A nanobody against a Vibrionaceae phage tail protein

We began with a nanobody modelled against a phage tail protein from Vibrionaceae, with all three CDR loops and part of its framework resting on the target's strands and loops. Every structure and effect on binding here came from computation, not from measurement.

The target was: MEIFEIKLGNSIGPVKLGMTETEVNNVIGAPDCIYGHRHHFLDGLMVDFDNEGRVEFIEAAASELFSTTLLGFDVHRTLATNVLERIQLEGNYDHSDPELGYSYVFKELQLSFWRPTLPDLEEGERLYFQSVAIAAEGYFE

The starting nanobody was: DVQLQASGGGSVQAGGSLRLSCVASQNISQFYQMGWYRQVPGSQRERVALIYNWDTYLAGSVEGRFTISRDNAKNSIYLQMNNLKPEDSAVYYCRAKGRKTYWGQGTQVTVSS

Structure prediction before any mutation:
């Protein structure tokens, strides 16, 4: 299983912010599919390009083909509350976001965490984030 | 710049139905997230329904009663609201996210008991 380290403001695994489509394809191969402006790779890596054809947004979902680490821990297999506690030592998330609970956006870090539904405390489900993303400076406003 | 125009709100008795529409000024294929949110005065907006890439998600409180859909040919998304309850009363906003995030103006839904 490949390990994709998040380097804040820079990259997730081999894909770096600012790469062209050709450069991305050279490092991880051709996309599995394209949905709108979003190229999908490796059953869970999504890459968006700006109007100049440069990577501006990288999102990593939980995948069987790779794991995603930040600050030494697996972001999809660490409890969301623990992820938030650890990252809040580095910056603050936006408390005014209408998606709060589903999404936690750390604007100063250009980093976000996301899950499709709120946790189900009765069944203990959805206690983990499903995806993490980094973006070019100014993307998260 | 993209503009979203929400419509279809109104007053209805409990148990009734409404269909909200949100029309975008540009092709909606550019958005990987589109959804509906609602807000009552004094509270934060809450998600009601979301289309994220190929998948749809509904808030637990509306599951089984509401359906979200999209029509790329009409640059529109819809919220079909069935079996409406007084607690569904709110201003409903559509949201689209691609390169940037855009919000509609909102449309009032009022459900009387």
């Amino acid at each position: 299983m490949e390990i994709f380290e998040i380097k804040l403001g820079n990259s997730i695994g081999p894909v770096k912010l600012g790469m062209t489509e050709t450069e991305v394809n050279n490092v991880i191969g051709a996309p599995d599919c394209i949905y709108g402006h979003r190229h999908h790779f490796l059953d869970g890596l999504m890459v968006d390009f700006d109007n100049e054809g440069r990577v501006e947004f990288i999102e990593a979902a939980a995948s069987e083909l790779f794991s995603t680490t930040l600050l030494g821990f697996d972001v999809h297999r660490t409890l969301a509350t623990n992820v938030l506690e650890r990252i809040q030592l580095e910056g603050n998330y936006d408390h005014s976001d209408p998606e709060l609970g589903y999404s936690y956006v750390f604007k100063e870090l250009q980093l976000s965490f996301w899950r499709p539904t709120l946790p189900d405390l009765e069944e203990g489900e959805r206690l983990y984030f499903q995806s993490v993303a980094i973006a070019a400076e100014g993307y998260f406003e | 710049d993209v503009q979203l125009q929400a419509s279809g709100g109104g007053s209805v008795q409990a148990g009734g139905s409404l269909r909200l529409s949100c029309v975008a000024s540009q092709n909606i294929s550019q958005f990987y997230q589109m959804g509906w949110y609602r807000q009552v005065p004094g509270s934060q907006r809450e998600r009601v329904a979301l289309i994220y890439n190929w998948d749809t998600y509904l808030a637990g409180s509306v599951e089984g009663r509401f359906t979200i859909s999209r029509d790329n040919a009409k640059n529109s998304i819809y919220l079909q609201m069935n079996n409406l309850k007084p607690e569904d009363s709110a201003v409903y906003y559509c949201r689209a996210k691609g390169r940037k995030t855009y919000w509609g103006q909102g449309t009032q839904v009022t459900v009387s008991s």

Numbering runs sequentially along each chain, not by an antibody scheme. In the binder's CDR2, L50 and Y52 lay against target W114, W54 against Y35, and Y57 against P116. Binder Y32 leaned on target R38, binder Y37, R47 and R95 gathered around target E99, and binder R99 formed a salt bridge with target E56. Each mutant was built from, and compared with, the best design so far, the parent.

The first mutant was Y52K+N53D, in CDR2. Y52 had hydrogen-bonded to target E59 beside W114, while N53 grazed target R38 and H40. Predicted binding improved, and this became the parent. K52 kept W114 and formed a salt bridge with E59, despite sitting near the positive R38, while D53 paired with R38 and rested on H40. Complementary charges probably helped, though neither edit could be credited alone.

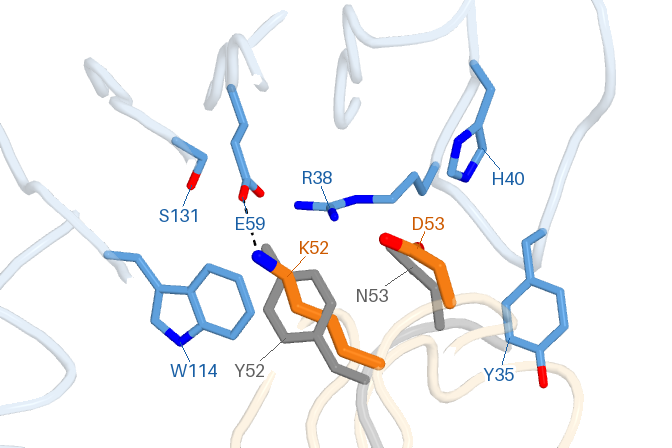
Y52K+N53D near target R38, H40, E59 and W114, with old side chains gray, new ones orange and target residues blue. The close-ups each come from a single predicted structure, whose polar contacts are dashed; only those that persist from model to model count as bonds in the text.

W54L+Y57V replaced two aromatics, the first lying on target C33, Y35 and H40, the second on W114 and P116. The modelled interaction got weaker. L54 retained only Y35 and V57 only P116, suggesting that the smaller side chains covered too little surface.

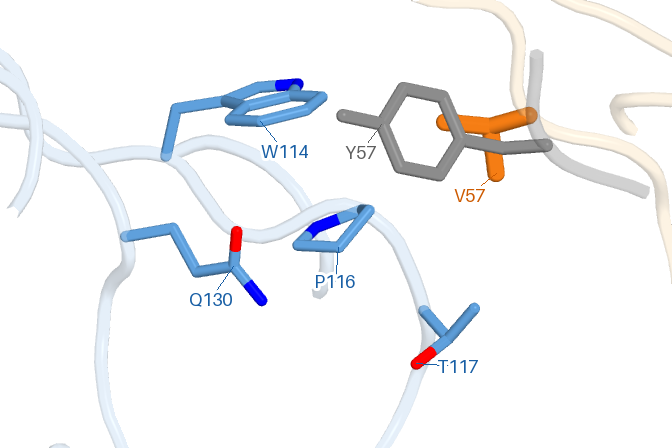
Y57V beside target W114 and P116.

W54F changed only the tryptophan on target C33, Y35 and H40. It was predicted to be highly beneficial and was carried forward. F54 kept all three partners, while binder S29 and N72 gained contacts with target Y35. Perhaps the more compact ring let its neighbours settle closer.

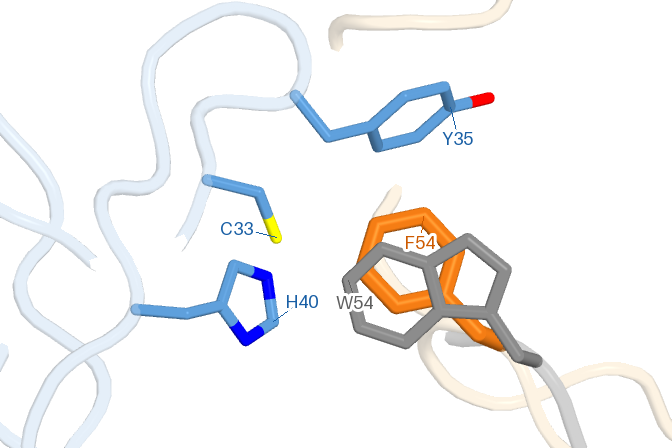
W54F with target C33, Y35 and H40.

Next, D53P replaced the aspartate that paired with target R38, touched H40 and sat near E59. Predicted binding was sharply reduced. Proline lay against target Y35 and R38 but could offer no salt bridge, and it may also have constrained the loop.

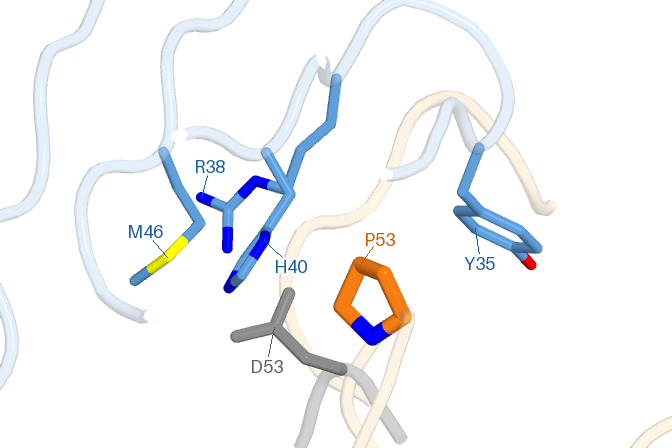
D53P among target Y35, R38, H40 and M46.

K52D+G98Q changed the lysine on target E59 and W114, and a CDR3 glycine that brushed target Y139. The pair was predicted to be very harmful. Q98 hydrogen-bonded to target H37, but the binder shifted, D52 found no stable partner, and binder D53 lost its salt bridge. Repulsion between D52 and E59 was a plausible cause.

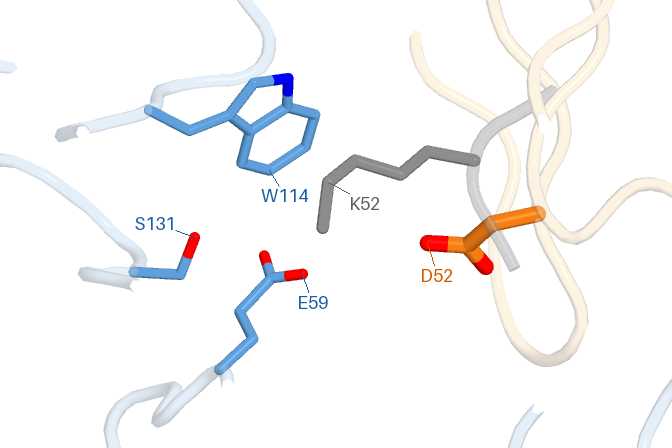
K52D near target E59, W114 and S131.

F31Y+F54Y added a hydroxyl to two rings, F31 at the edge of target Y35 and F54 on C33, Y35 and H40. The modelled interaction became much weaker. Both tyrosines kept those contacts, although binder S29 came off Y35. The contacts hardly explained so large a loss.

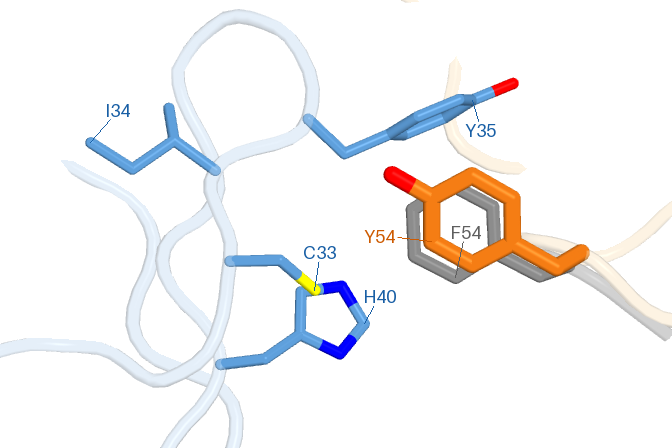
F54Y beside target C33, I34, Y35 and H40.

In K52P+Y57I, the outgoing lysine had engaged target E59 and W114, and the tyrosine W114 and P116. Predicted binding was greatly reduced. No reliable placement of the binder emerged, so blaming the missing charge or ring would be conjecture.

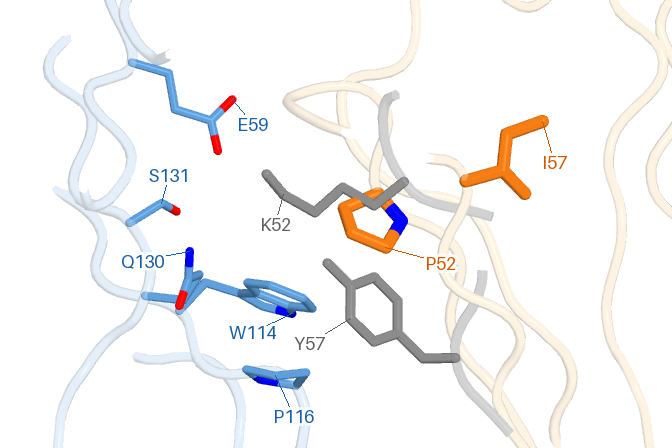
K52P+Y57I with target E59, W114 and P116.

Q33V+K52N replaced a CDR1 glutamine that skimmed target W114, along with the lysine paired with E59. This was predicted to be strongly deleterious. Again the complex was too uncertain to read, though a neutral asparagine could not have kept the salt bridge.

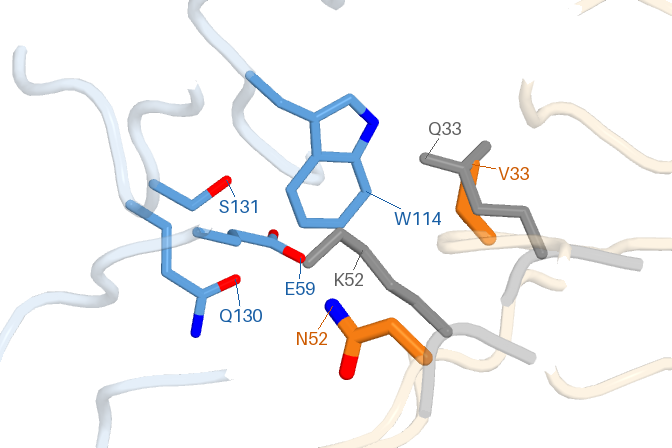
Q33V+K52N near target E59 and W114.

Q33V then came alone, altering just that glancing contact with target W114. Predicted binding was essentially unchanged, and the parent stayed. Valine made no lasting contact, so the glutamine seemed dispensable, pointing to K52N as the likely trouble in the previous mutant.

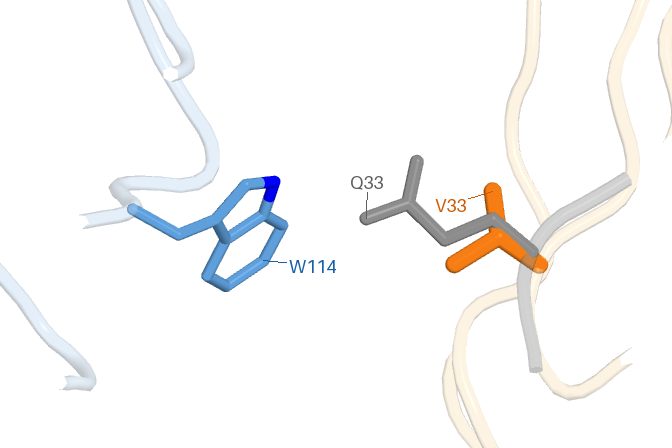
Q33V beside target W114.

S29N+D53S changed the CDR1 serine on target Y35 and the aspartate on R38 and H40. The modelled interaction weakened greatly. N29 only brushed target G36 and H37, S53 hydrogen-bonded to R38, and binder N72 lost its hydrogen bond to Y35. A neutral hydroxyl was probably a poor substitute for the acid.

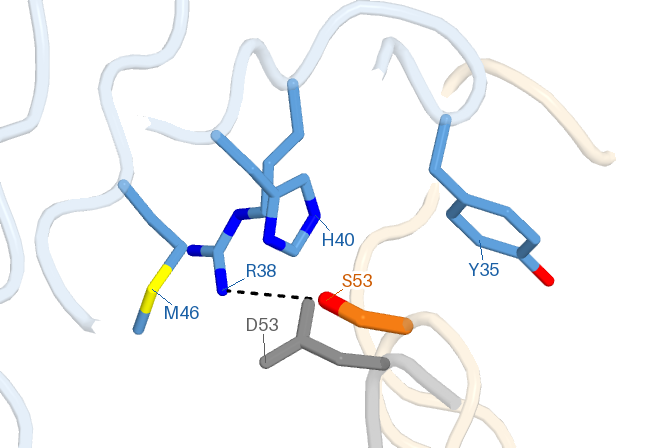
D53S with target Y35, R38, H40 and M46.

S29A+K100Y altered that same serine on target Y35, plus a CDR3 lysine with no regular partner. The combination was predicted to be helpful and became the parent. A29 stayed on Y35, Y100 made no consistent contact, and binder R99 gained a hydrogen bond to the backbone of target Y139. CDR3 may have adjusted subtly, but the two edits were never separated.

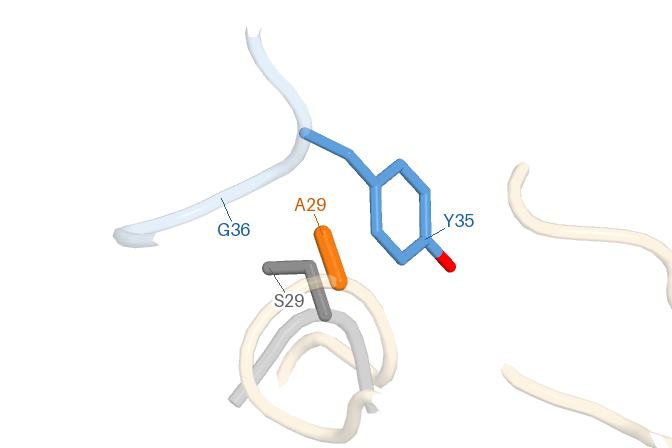
S29A near target Y35 and G36.

K52E+F54K reversed the charge facing target E59 and replaced the ring on C33, Y35 and H40. Predicted binding fell steeply. The binder moved, E52 kept only target W114, and K54 held nothing steadily. Like charges and lost aromatic packing probably both contributed.

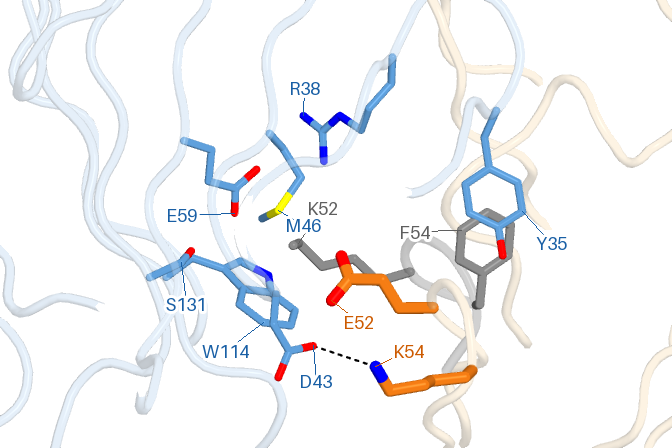
K52E+F54K among target Y35, R38, E59 and W114.

I28V+F54L trimmed an isoleucine that grazed target Y35 and the phenylalanine spanning C33, Y35 and H40. This mutant was predicted to be harmful. V28 had no stable contact, L54 reached only Y35, and binder A29 slipped off that tyrosine. As before, leucine seemed unable to cover the patch.

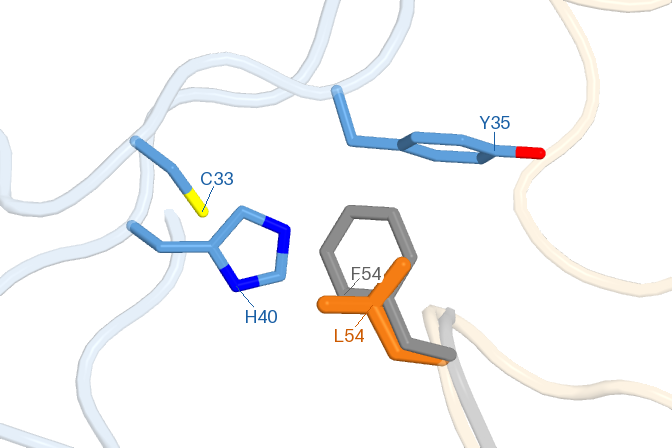
F54L with target C33, Y35 and H40.

In CDR1, A29I+Y32K replaced the alanine on target Y35 and the tyrosine on target R38 and F57. The edits were predicted to be neutral and were not kept. I29 touched Y35 and G36, while K32 kept both partners and added a salt bridge to target D48 and a hydrogen bond to Y139. Repulsion from R38 and the loss of binder R99's bond to Y139 may have offset these gains.

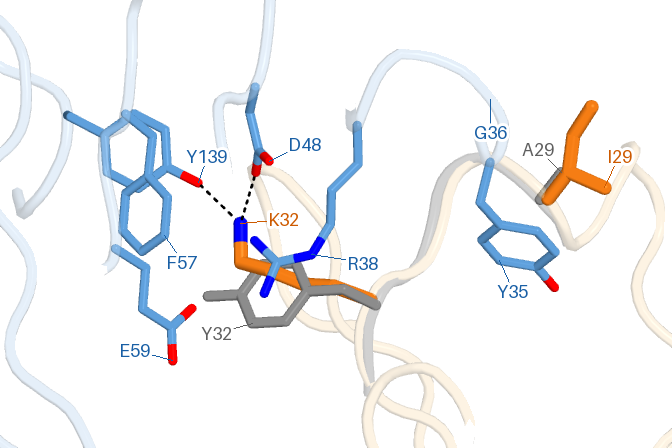
A29I+Y32K near target Y35, R38, D48, F57 and Y139.

A29R+Y32P revisited the same sites, on target Y35 and on R38 and F57. Predicted binding stayed about level, leaving the parent in place. R29 still met Y35, P32 kept only R38, and binder R70 gained a hydrogen bond to Y35. These two positions appeared fairly tolerant.

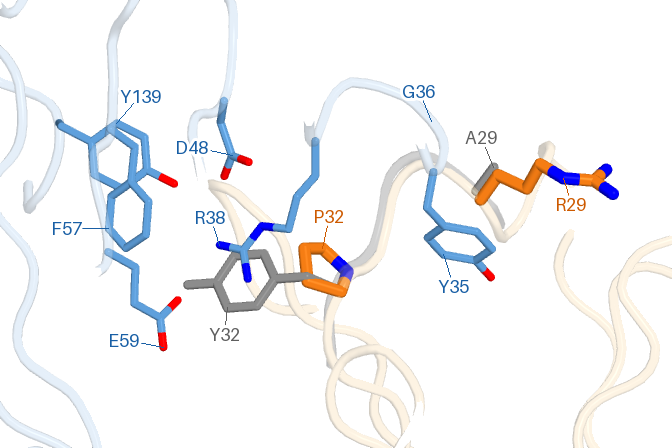
A29R+Y32P beside target Y35, R38 and F57.

Y32H+F54R exchanged the ring on target R38 and F57 and the one on C33, Y35 and H40. The modelled interaction got far weaker. H32 retained just R38, and R54 just Y35. Given the apparent tolerance at binder position 32, the arginine was the likelier cause.

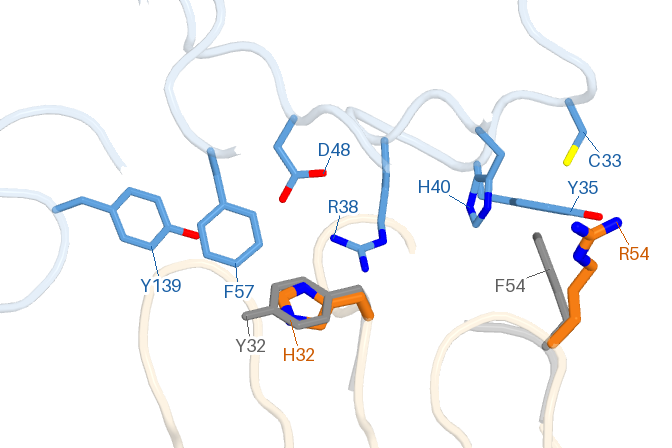
Y32H+F54R with target C33, Y35, R38, H40 and F57.

F31I+D53L changed a ring in slight contact with target Y35 and the aspartate on R38 and H40. It was predicted to be severely deleterious. I31 had no steady partner, while L53 nestled against target H40 and M46. That packing apparently could not replace the salt bridge to R38.

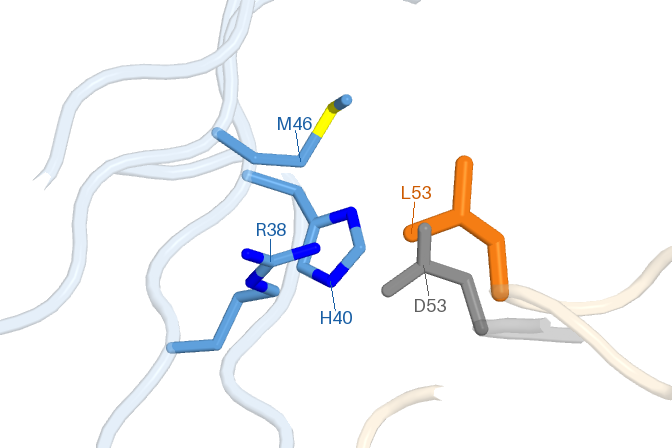
D53L near target R38, H40 and M46.

The best design overall was therefore S29A+Y52K+N53D+W54F+K100Y, with a confidently modelled interface and predicted binding far better than at the start.

Its sequence was: DVQLQASGGGSVQAGGSLRLSCVASQNIAQFYQMGWYRQVPGSQRERVALIKDFDTYLAGSVEGRFTISRDNAKNSIYLQMNNLKPEDSAVYYCRAKGRYTYWGQGTQVTVSS

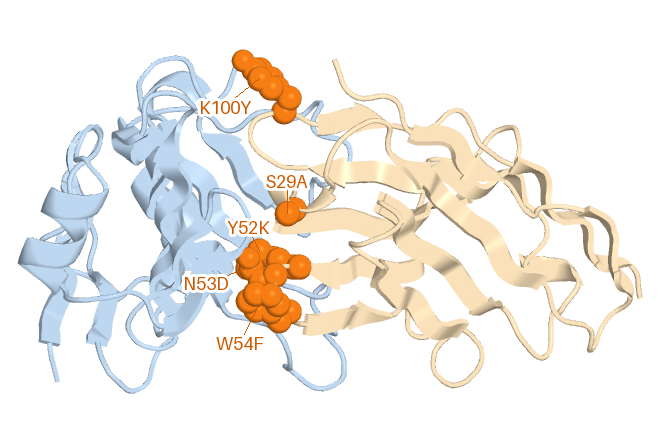
The whole final complex, with the target pale blue, the binder pale orange and side chains that differ from the start as orange spheres.

So what did this target want? Above all, the predictions favored three neighbours in the binder's CDR2: a lysine at 52 reaching target E59 and W114, an aspartate at 53 pairing with R38, and a phenylalanine at 54 spanning C33, Y35 and H40. Tyrosine at binder position 57 seemed worth keeping on W114 and P116, though it was never edited alone. Binder Y37 and R95 on target E99, R47 on Y102 and P116, N72 on Y35, and R99 on E56 and Y139 also supported the interface, but were never varied.

The predictions left room for change at binder positions 29, 32 and 33. They disfavored mutants that removed either charge at 52 and 53, put an acid at 52 or a proline at either site, or traded the plain ring at 54 for a bulkier, hydroxylated, aliphatic or positively charged side chain.